# Side-chain substitutions in a nanobody against Lactobacillus carbamate kinase

This site on Lactobacillus carbamate kinase mixes hydrophobic strand residues with helices and loops that carry both acidic and basic groups. A binder must cover the nonpolar surface without burying a charge or a backbone polar group that has no partner. The binder here is a nanobody (VHH). All structures and binding outcomes below are computed predictions, and none comes from an experiment.

Target sequence: MAEDINADELVILTTVDNAYLNYRKEDQQTIVKVTVDQLKQYLNEGHFVEGSMKPKIEAAIEFTEKTGNSTIITSLKNAAKLNDGVGTIVYN

Starting nanobody: EVQLVESGGGLVQPGRSLTLSCAASGFLVSISLVGWYRQAPGKQRELVAAIFGDETGYADSVKGRFTISRDNAKNSIYLQMNSLRPEDTALYYCARHPGESIRPGSAYWGQGTQVTVSS

Co-folded model of the target and the binder:
């Protein structure tokens, strides 16, 4: 992978570096790489806060499902560092 | 109508500095996700720097040398490029991304300004 953003990928910006399970709880887990189907399951389990991460998760699912292309959820700081495996990568 | 007009490109020697400017109209840079991309001959267009609200981001190849900034009163963004290298030679584009997402296919682009770094 070159250091460029793939022209067919979507990068959704948030204030945190990744999406998380159980955000701000003792059992918080970083979502690094996740399929659309698994992410839908996490969404249904209530892991994502309304009015913040939840809409971004929904947008990632929609884009990746419709296009077959990955979506990355990460901070602006990390958006230009795609080769470092940054953010939550959503794929089909 | 969204417009972005880049300026400030040119021919410079290695180690020198340039400032690129991007005058925007049809949207407010203060509340927009905007950035600079570059495309060298035979290469894919790559994100160089972006600014959104109080956040900035830089490609590793330019971090510490380039600084993106915004002047809300002039509705403009800038790229200060220091310690220029021959590999920085490229056509530089200003871009505005709708919403909070970077998706090159839906961005609004300027015409580009050429930066050539050569001895």

Numbering is sequential along each chain and follows no antibody scheme. In the starting model, the binder's CDR3 forms backbone hydrogen bonds from Glu100 to target Leu13 and from Ile102 to target Val11. Binder Leu33 in CDR1 lies against target Leu13, and binder Glu55 in CDR2 against target Leu76. Each round alters the running best, which is initially this design.

## Round 1: Glutamate 55 to tyrosine

With glutamate 55 changed to tyrosine, the nanobody is predicted to bind more loosely. Glu55 rests against target Leu76, whereas the variant cannot be placed reliably on the target. An aromatic ring can suit a leucine neighbour, but this one may be too bulky. The starting design is retained.

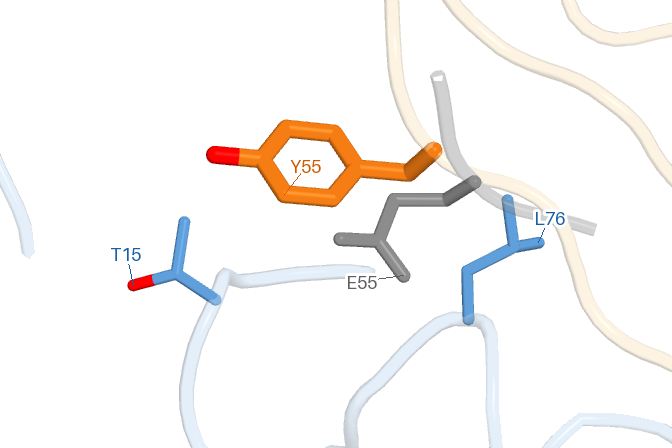
Glutamate 55 to tyrosine, with the old side chain gray, the new one orange, and target Thr15 and Leu76 blue. These views use one predicted model apiece and draw its polar contacts as dashes; the description keeps to bonds found in a majority of the models.

## Round 2: Phenylalanine 52 to tryptophan, glutamate 55 to isoleucine

Changing phenylalanine 52 to tryptophan and glutamate 55 to isoleucine undermines the modelled interaction. Beforehand, Phe52 grazes target Leu13 and Leu76, and Glu55 lies against the latter. The variant yields no dependable structure of the complex, and neither substitution can be blamed alone. Both are discarded.

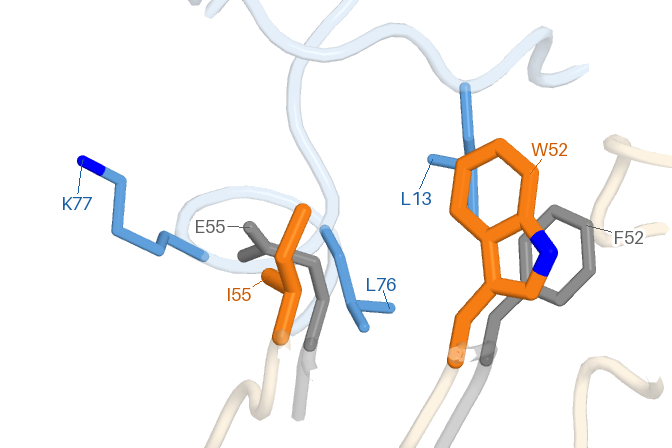
Phenylalanine 52 to tryptophan and glutamate 55 to isoleucine, with target Leu13, Leu76 and Lys77.

## Round 3: Isoleucine 31 to threonine, serine 101 to valine

Together, isoleucine 31 to threonine and serine 101 to valine are predicted to strengthen binding. Ser101 only skims target Leu10, Val11 and Ile12, whereas Val101 settles against Leu10 and Ile12. Binder Pro104 also gains contact with target Asn6.

Valine is nonpolar and favors an extended backbone, which suits a position between two residues hydrogen-bonded to a strand. Position 31 in CDR1 has no persistent target contact in either form, so valine is the likelier contributor, although this round does not isolate it. Both substitutions enter the running best.

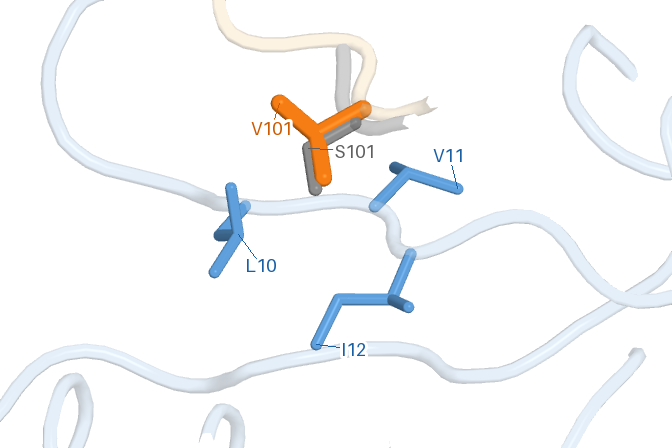
Serine 101 to valine, with target Leu10, Val11 and Ile12.

## Round 4: Isoleucine 51 to tryptophan

With isoleucine 51 changed to tryptophan, predicted binding is looser. Both side chains at this CDR2 position make only marginal contact with target Leu76, and binder Ile102 gains contact with target Val11. These contacts do not explain the loss, and Ile51 stays.

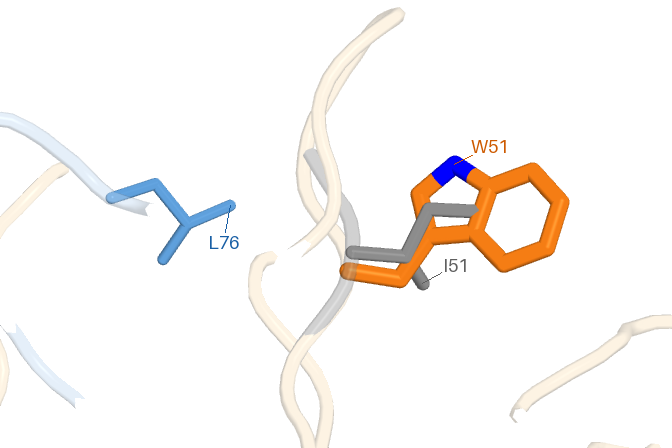
Isoleucine 51 to tryptophan, with target Leu76.

## Round 5: Leucine 33 to alanine, glycine 57 to isoleucine

Changing leucine 33 to alanine and glycine 57 to isoleucine severely undermines the computed interaction. In the running best, Leu33 covers target Leu13, and Gly57 in CDR2 brushes target Leu76 and Lys77. The variant has no trustworthy placement. Alanine may remove useful hydrophobic contact, isoleucine may crowd the target helix, or both. Neither is kept.

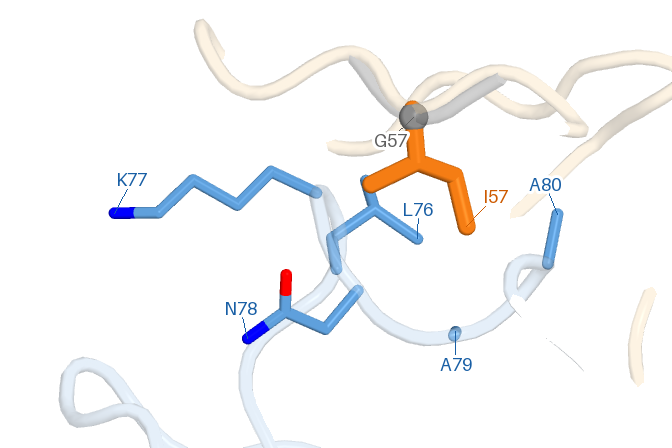
Glycine 57 to isoleucine, overlaid on the earlier design's pose, with target Leu76 through Ala80.

## Round 6: Glycine 105 to alanine

Glycine 105 to alanine is predicted to strengthen binding. Gly105 in CDR3 hardly reaches target Ala7, whereas Ala105 sits against target Asp8. Binder Arg103 gains a salt bridge to the same aspartate, while binder Pro104 loses its contact with target Asn6. The methyl group adds surface and may restrict the loop to a shape that favors the charge pair. Ala105 joins the running best.

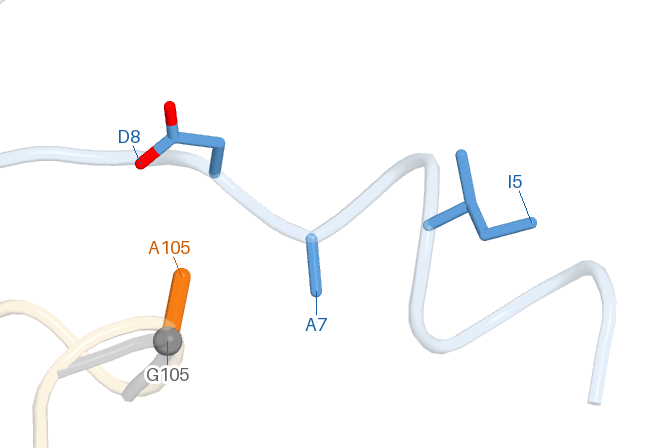
Glycine 105 to alanine, with target Ile5, Ala7 and Asp8.

## Round 7: Isoleucine 102 to tyrosine

With isoleucine 102 changed to tyrosine, the nanobody is expected to bind far more loosely. Ile102 forms a backbone hydrogen bond with target Val11, and the variant's binding geometry is unresolved. Tyrosine offers the same backbone groups, so the size, shape or polarity of its side chain is the probable difficulty. Ile102 stays.

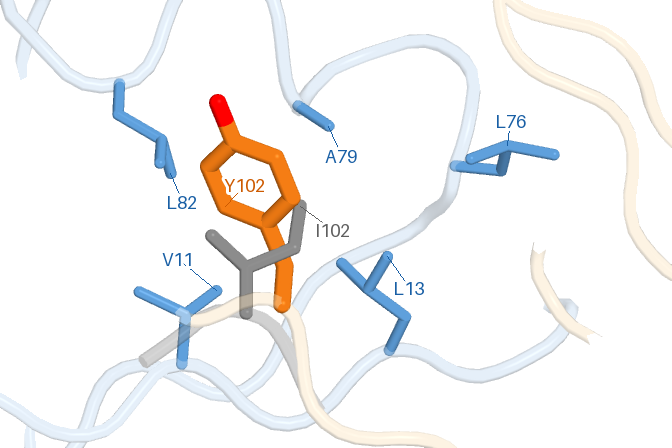
Isoleucine 102 to tyrosine, with target Val11, Leu13, Leu76, Ala79 and Leu82.

## Round 8: Tyrosine 58 to arginine

Changing tyrosine 58 to arginine leaves the modelled interaction essentially undisturbed. Tyr58 in CDR2 lightly touches target Lys77 and Ala80, and Arg58 is similarly peripheral, near target Ala80 and Lys81. Such limited contact may explain why the added charge matters little. The running best keeps Tyr58.

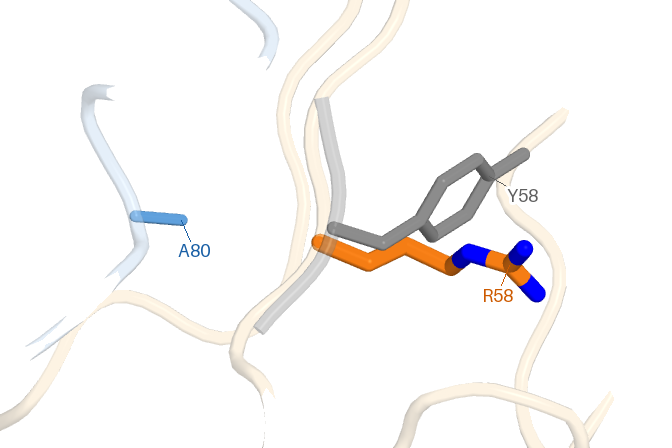
Tyrosine 58 to arginine, with target Ala80.

## Round 9: Leucine 33 to tyrosine, glycine 57 to phenylalanine

Leucine 33 to tyrosine with glycine 57 to phenylalanine is predicted to weaken binding greatly. Leu33 normally meets target Leu13, and Gly57 lies just within reach of target Leu76 and Lys77. No reliable complex emerges for the variant. Either ring could overfill the available space, but their effects cannot be separated. Both are dropped.

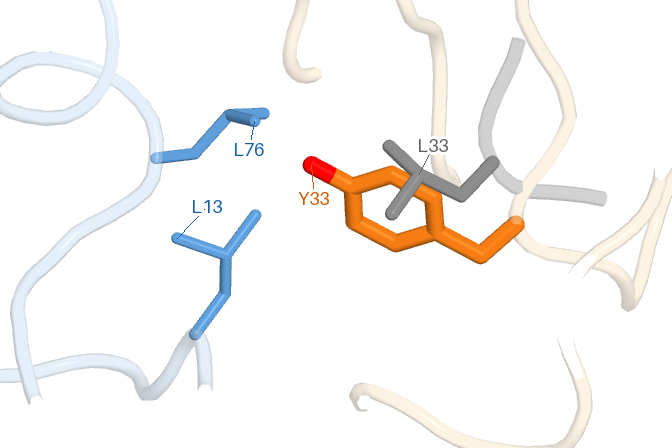
Leucine 33 to tyrosine, with target Leu13 and Leu76.

## Round 10: Glutamate 100 to threonine

With glutamate 100 changed to threonine, computed binding is looser. Thr100 keeps the backbone hydrogen bond to target Leu13 but loses the salt bridge to target Lys56. Elsewhere, binder Ile102 gains contact with target Leu13, and binder Ala105 parts from target Asp8. A short, neutral side chain cannot replace the charge pair, which plausibly accounts for the decline. Glu100 is retained.

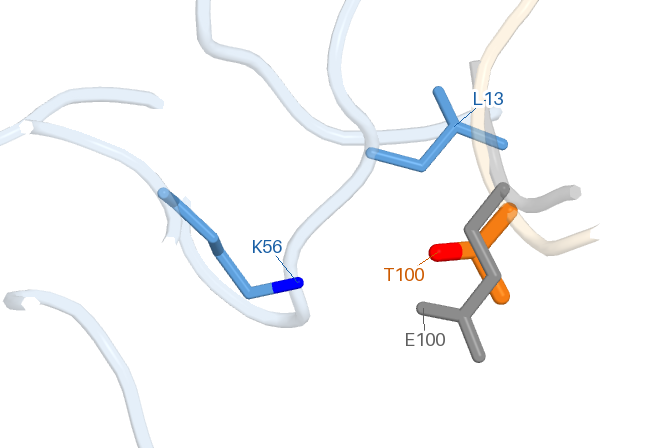
Glutamate 100 to threonine, with target Leu13 and Lys56.

## Round 11: Phenylalanine 52 to asparagine, proline 104 to asparagine

Changing both phenylalanine 52 and proline 104 to asparagine undermines the predicted interaction. Position 52 still grazes target Leu76, while position 104 loses its faint contact with target Glu9. Binder Glu55 and Ala105 also lose their respective contacts with target Leu76 and Asp8. The loops may shift, although the responsible substitution is unknown. Neither is carried forward.

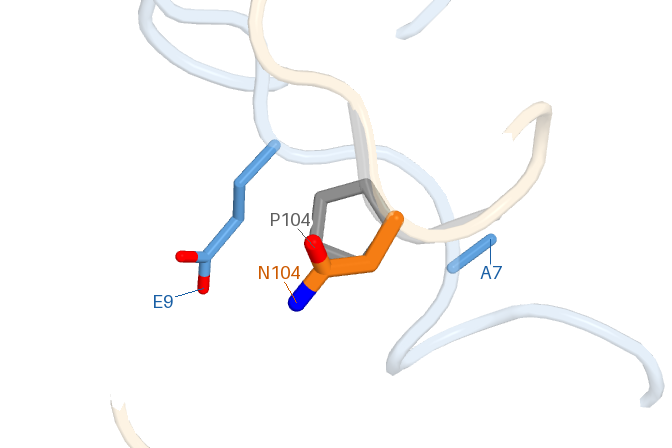
Proline 104 to asparagine, with target Ala7 and Glu9.

## Round 12: Leucine 33 to glutamine

Leucine 33 to glutamine is predicted to weaken binding sharply. Leu33 lies against target Leu13, whereas the variant cannot be positioned with confidence. Glutamine is similar in size but polar, so this single substitution suggests that hydrophobic character matters here. Leu33 stays.

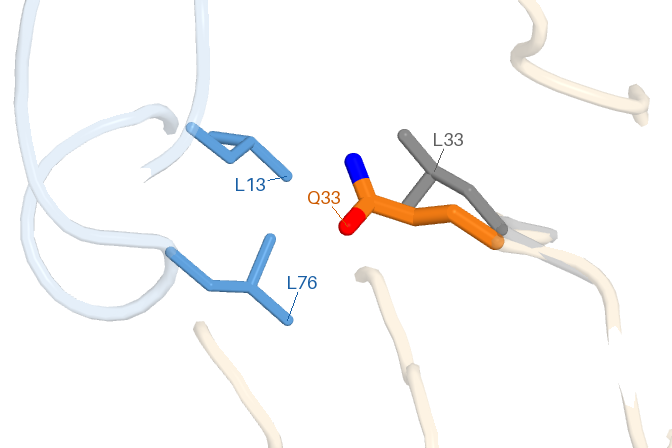
Leucine 33 to glutamine, overlaid on the earlier design's pose, with target Leu13 and Leu76.

## Round 13: Glutamate 100 to phenylalanine, isoleucine 102 to methionine

With glutamate 100 changed to phenylalanine and isoleucine 102 to methionine, predicted binding is far looser. Both backbone hydrogen bonds persist, Phe100 lies against target Ile12 and Lys56, and Met102 reaches target Leu13. However, the salt bridge to target Lys56 disappears, binder Val101 loses target Ile12, and binder Ala105 loses target Asp8. The new nonpolar contacts apparently fail to compensate, and the pair is rejected.

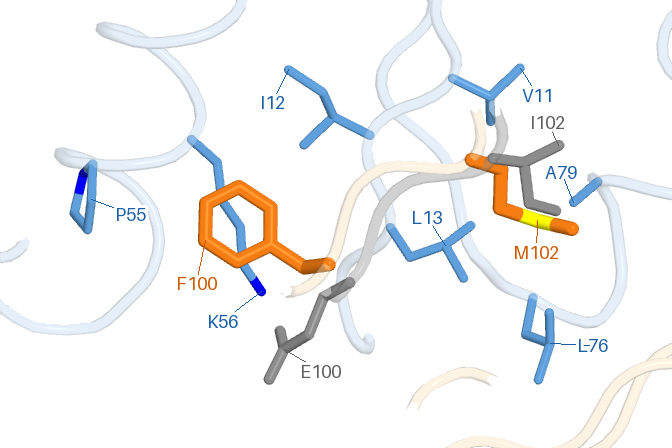
Glutamate 100 to phenylalanine and isoleucine 102 to methionine, with target residues including Val11, Ile12, Leu13 and Lys56.

## Round 14: Threonine 56 to tryptophan

Changing threonine 56 to tryptophan leaves the computed interaction about as it is. Either residue at this CDR2 position only skims target Leu76 and Lys77, so the large ring seems to find little extra surface to bury. The running best keeps Thr56.

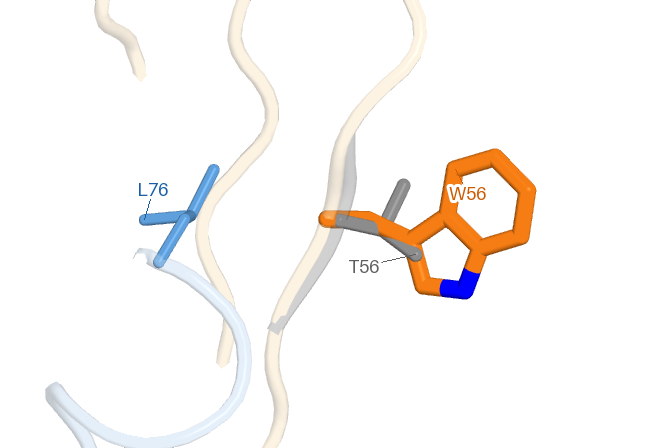
Threonine 56 to tryptophan, with target Leu76.

## Round 15: Isoleucine 102 to phenylalanine

Isoleucine 102 to phenylalanine is predicted to weaken binding greatly. Phe102 preserves the backbone hydrogen bond and adds contacts with target Val11, Leu13, Leu76 and Ala79. Yet target Asp8 loses both its salt bridge to binder Arg103 and its contact with binder Ala105. Accommodating a ring may displace the rest of CDR3, which would also fit the tyrosine result. Ile102 is retained.

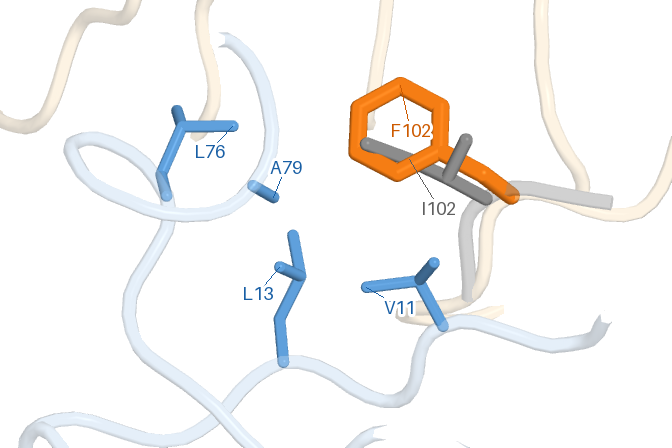
Isoleucine 102 to phenylalanine, with target Val11, Leu13, Leu76 and Ala79.

## Round 16: Tyrosine 58 to leucine, glutamate 100 to histidine

With tyrosine 58 changed to leucine and glutamate 100 to histidine, modelled binding is looser. Leu58 remains peripheral, near target Ala80 and Lys81. His100 keeps the backbone hydrogen bond but lacks the salt bridge to target Lys56, and binder Glu55 loses target Leu76. The missing charge pair echoes round 10, although a contribution from Leu58 cannot be excluded. Neither substitution is kept.

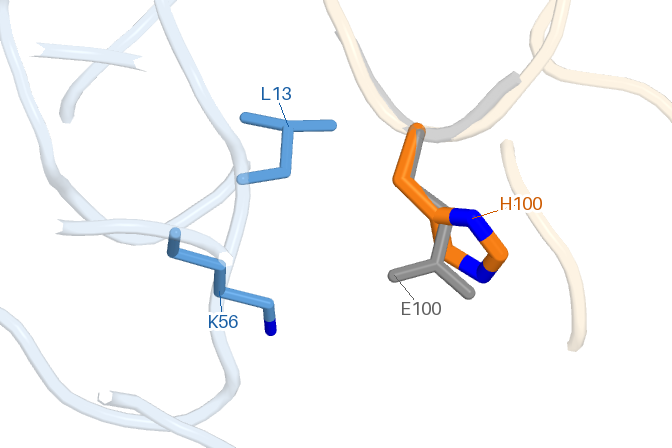
Glutamate 100 to histidine, with target Leu13 and Lys56.

## Round 17: Valine 101 to serine, alanine 105 to glycine

Changing valine 101 to serine and alanine 105 to glycine severely undermines the predicted interaction. Ser101 makes only glancing contact with the target strand where valine fits against Leu10 and Ile12, and Gly105 trades target Asp8 for a light touch on Ala7. Binder Thr31 is still present, so it does not sustain the earlier gains alone. Val101 and Ala105 stay.

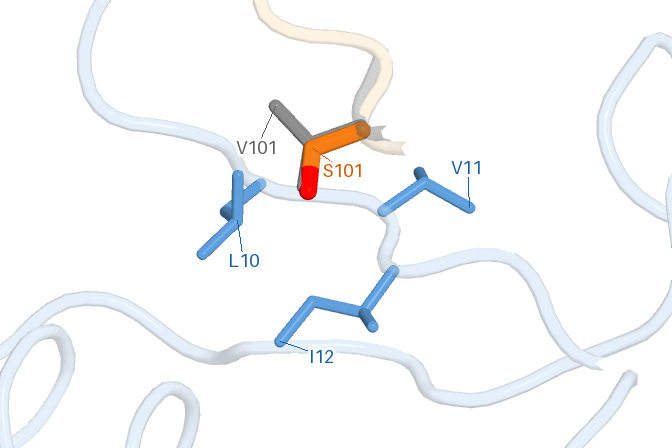
Valine 101 to serine, with target Leu10, Val11 and Ile12.

## Round 18: Phenylalanine 52 to leucine, proline 104 to arginine

Phenylalanine 52 to leucine with proline 104 to arginine is predicted to leave binding about unchanged. Position 52 still brushes target Leu76, and the slight contact of position 104 moves from target Glu9 to Asn6. Binder Ala105 loses target Asp8, suggesting that this contact is not decisive by itself. The running best stands.

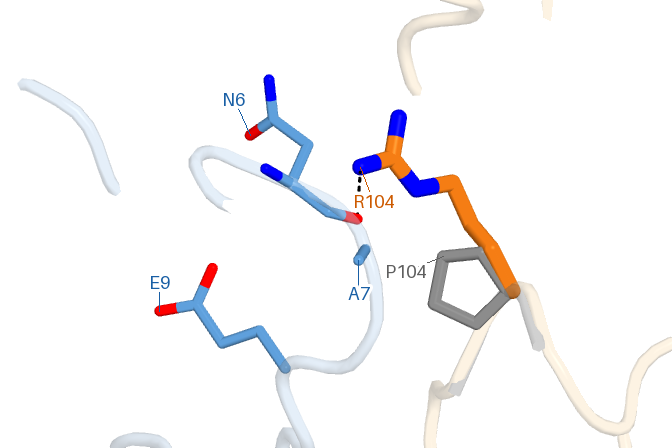
Proline 104 to arginine, with target Asn6, Ala7 and Glu9.

## The final design

The best design overall comes from round 6 and carries isoleucine 31 to threonine, serine 101 to valine and glycine 105 to alanine. It is predicted to bind far better than the start, with moderate confidence in the modelled interface.

Final nanobody: EVQLVESGGGLVQPGRSLTLSCAASGFLVSTSLVGWYRQAPGKQRELVAAIFGDETGYADSVKGRFTISRDNAKNSIYLQMNSLRPEDTALYYCARHPGEVIRPASAYWGQGTQVTVSS

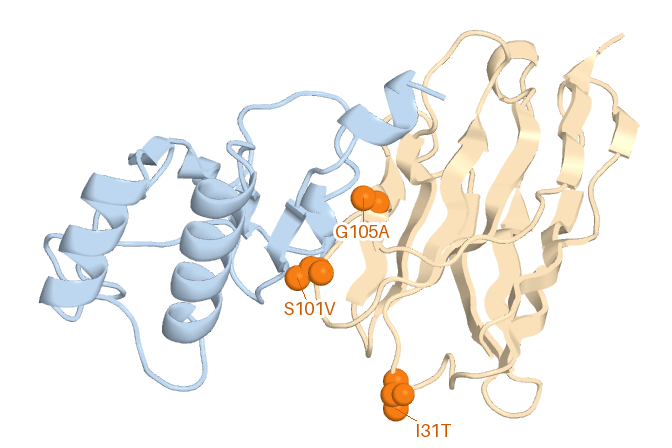
The final complex, with the target pale blue, the binder pale orange, and side chains that differ from the start as orange spheres.

## What the target wants from a binder

The predictions favor a CDR3 that pairs its backbone with target Val11 and Leu13. Along it, they prefer glutamate at 100 for target Lys56, a compact hydrophobe such as valine at 101 for target Leu10 and Ile12, and isoleucine at 102. Binder Arg103 lies against target Leu10 and Phe63 and pairs with Asp8, and alanine is favored over glycine at 105. Outside this loop, the models favor leucine at 33 against target Leu13, with binder Glu55 on target Leu76 and framework Leu47 on target Ala80 completing the interface.

The predictions disfavor removing the acid at binder position 100, aromatic rings at 102, glutamine at 33, tyrosine at 55 and tryptophan at 51. Peripheral positions 56 and 58 tolerate the single substitutions tried but gain nothing from them. Overall, the models favor modest nonpolar additions that preserve the backbone pairing and salt bridges over larger side chains that simply touch more of the target.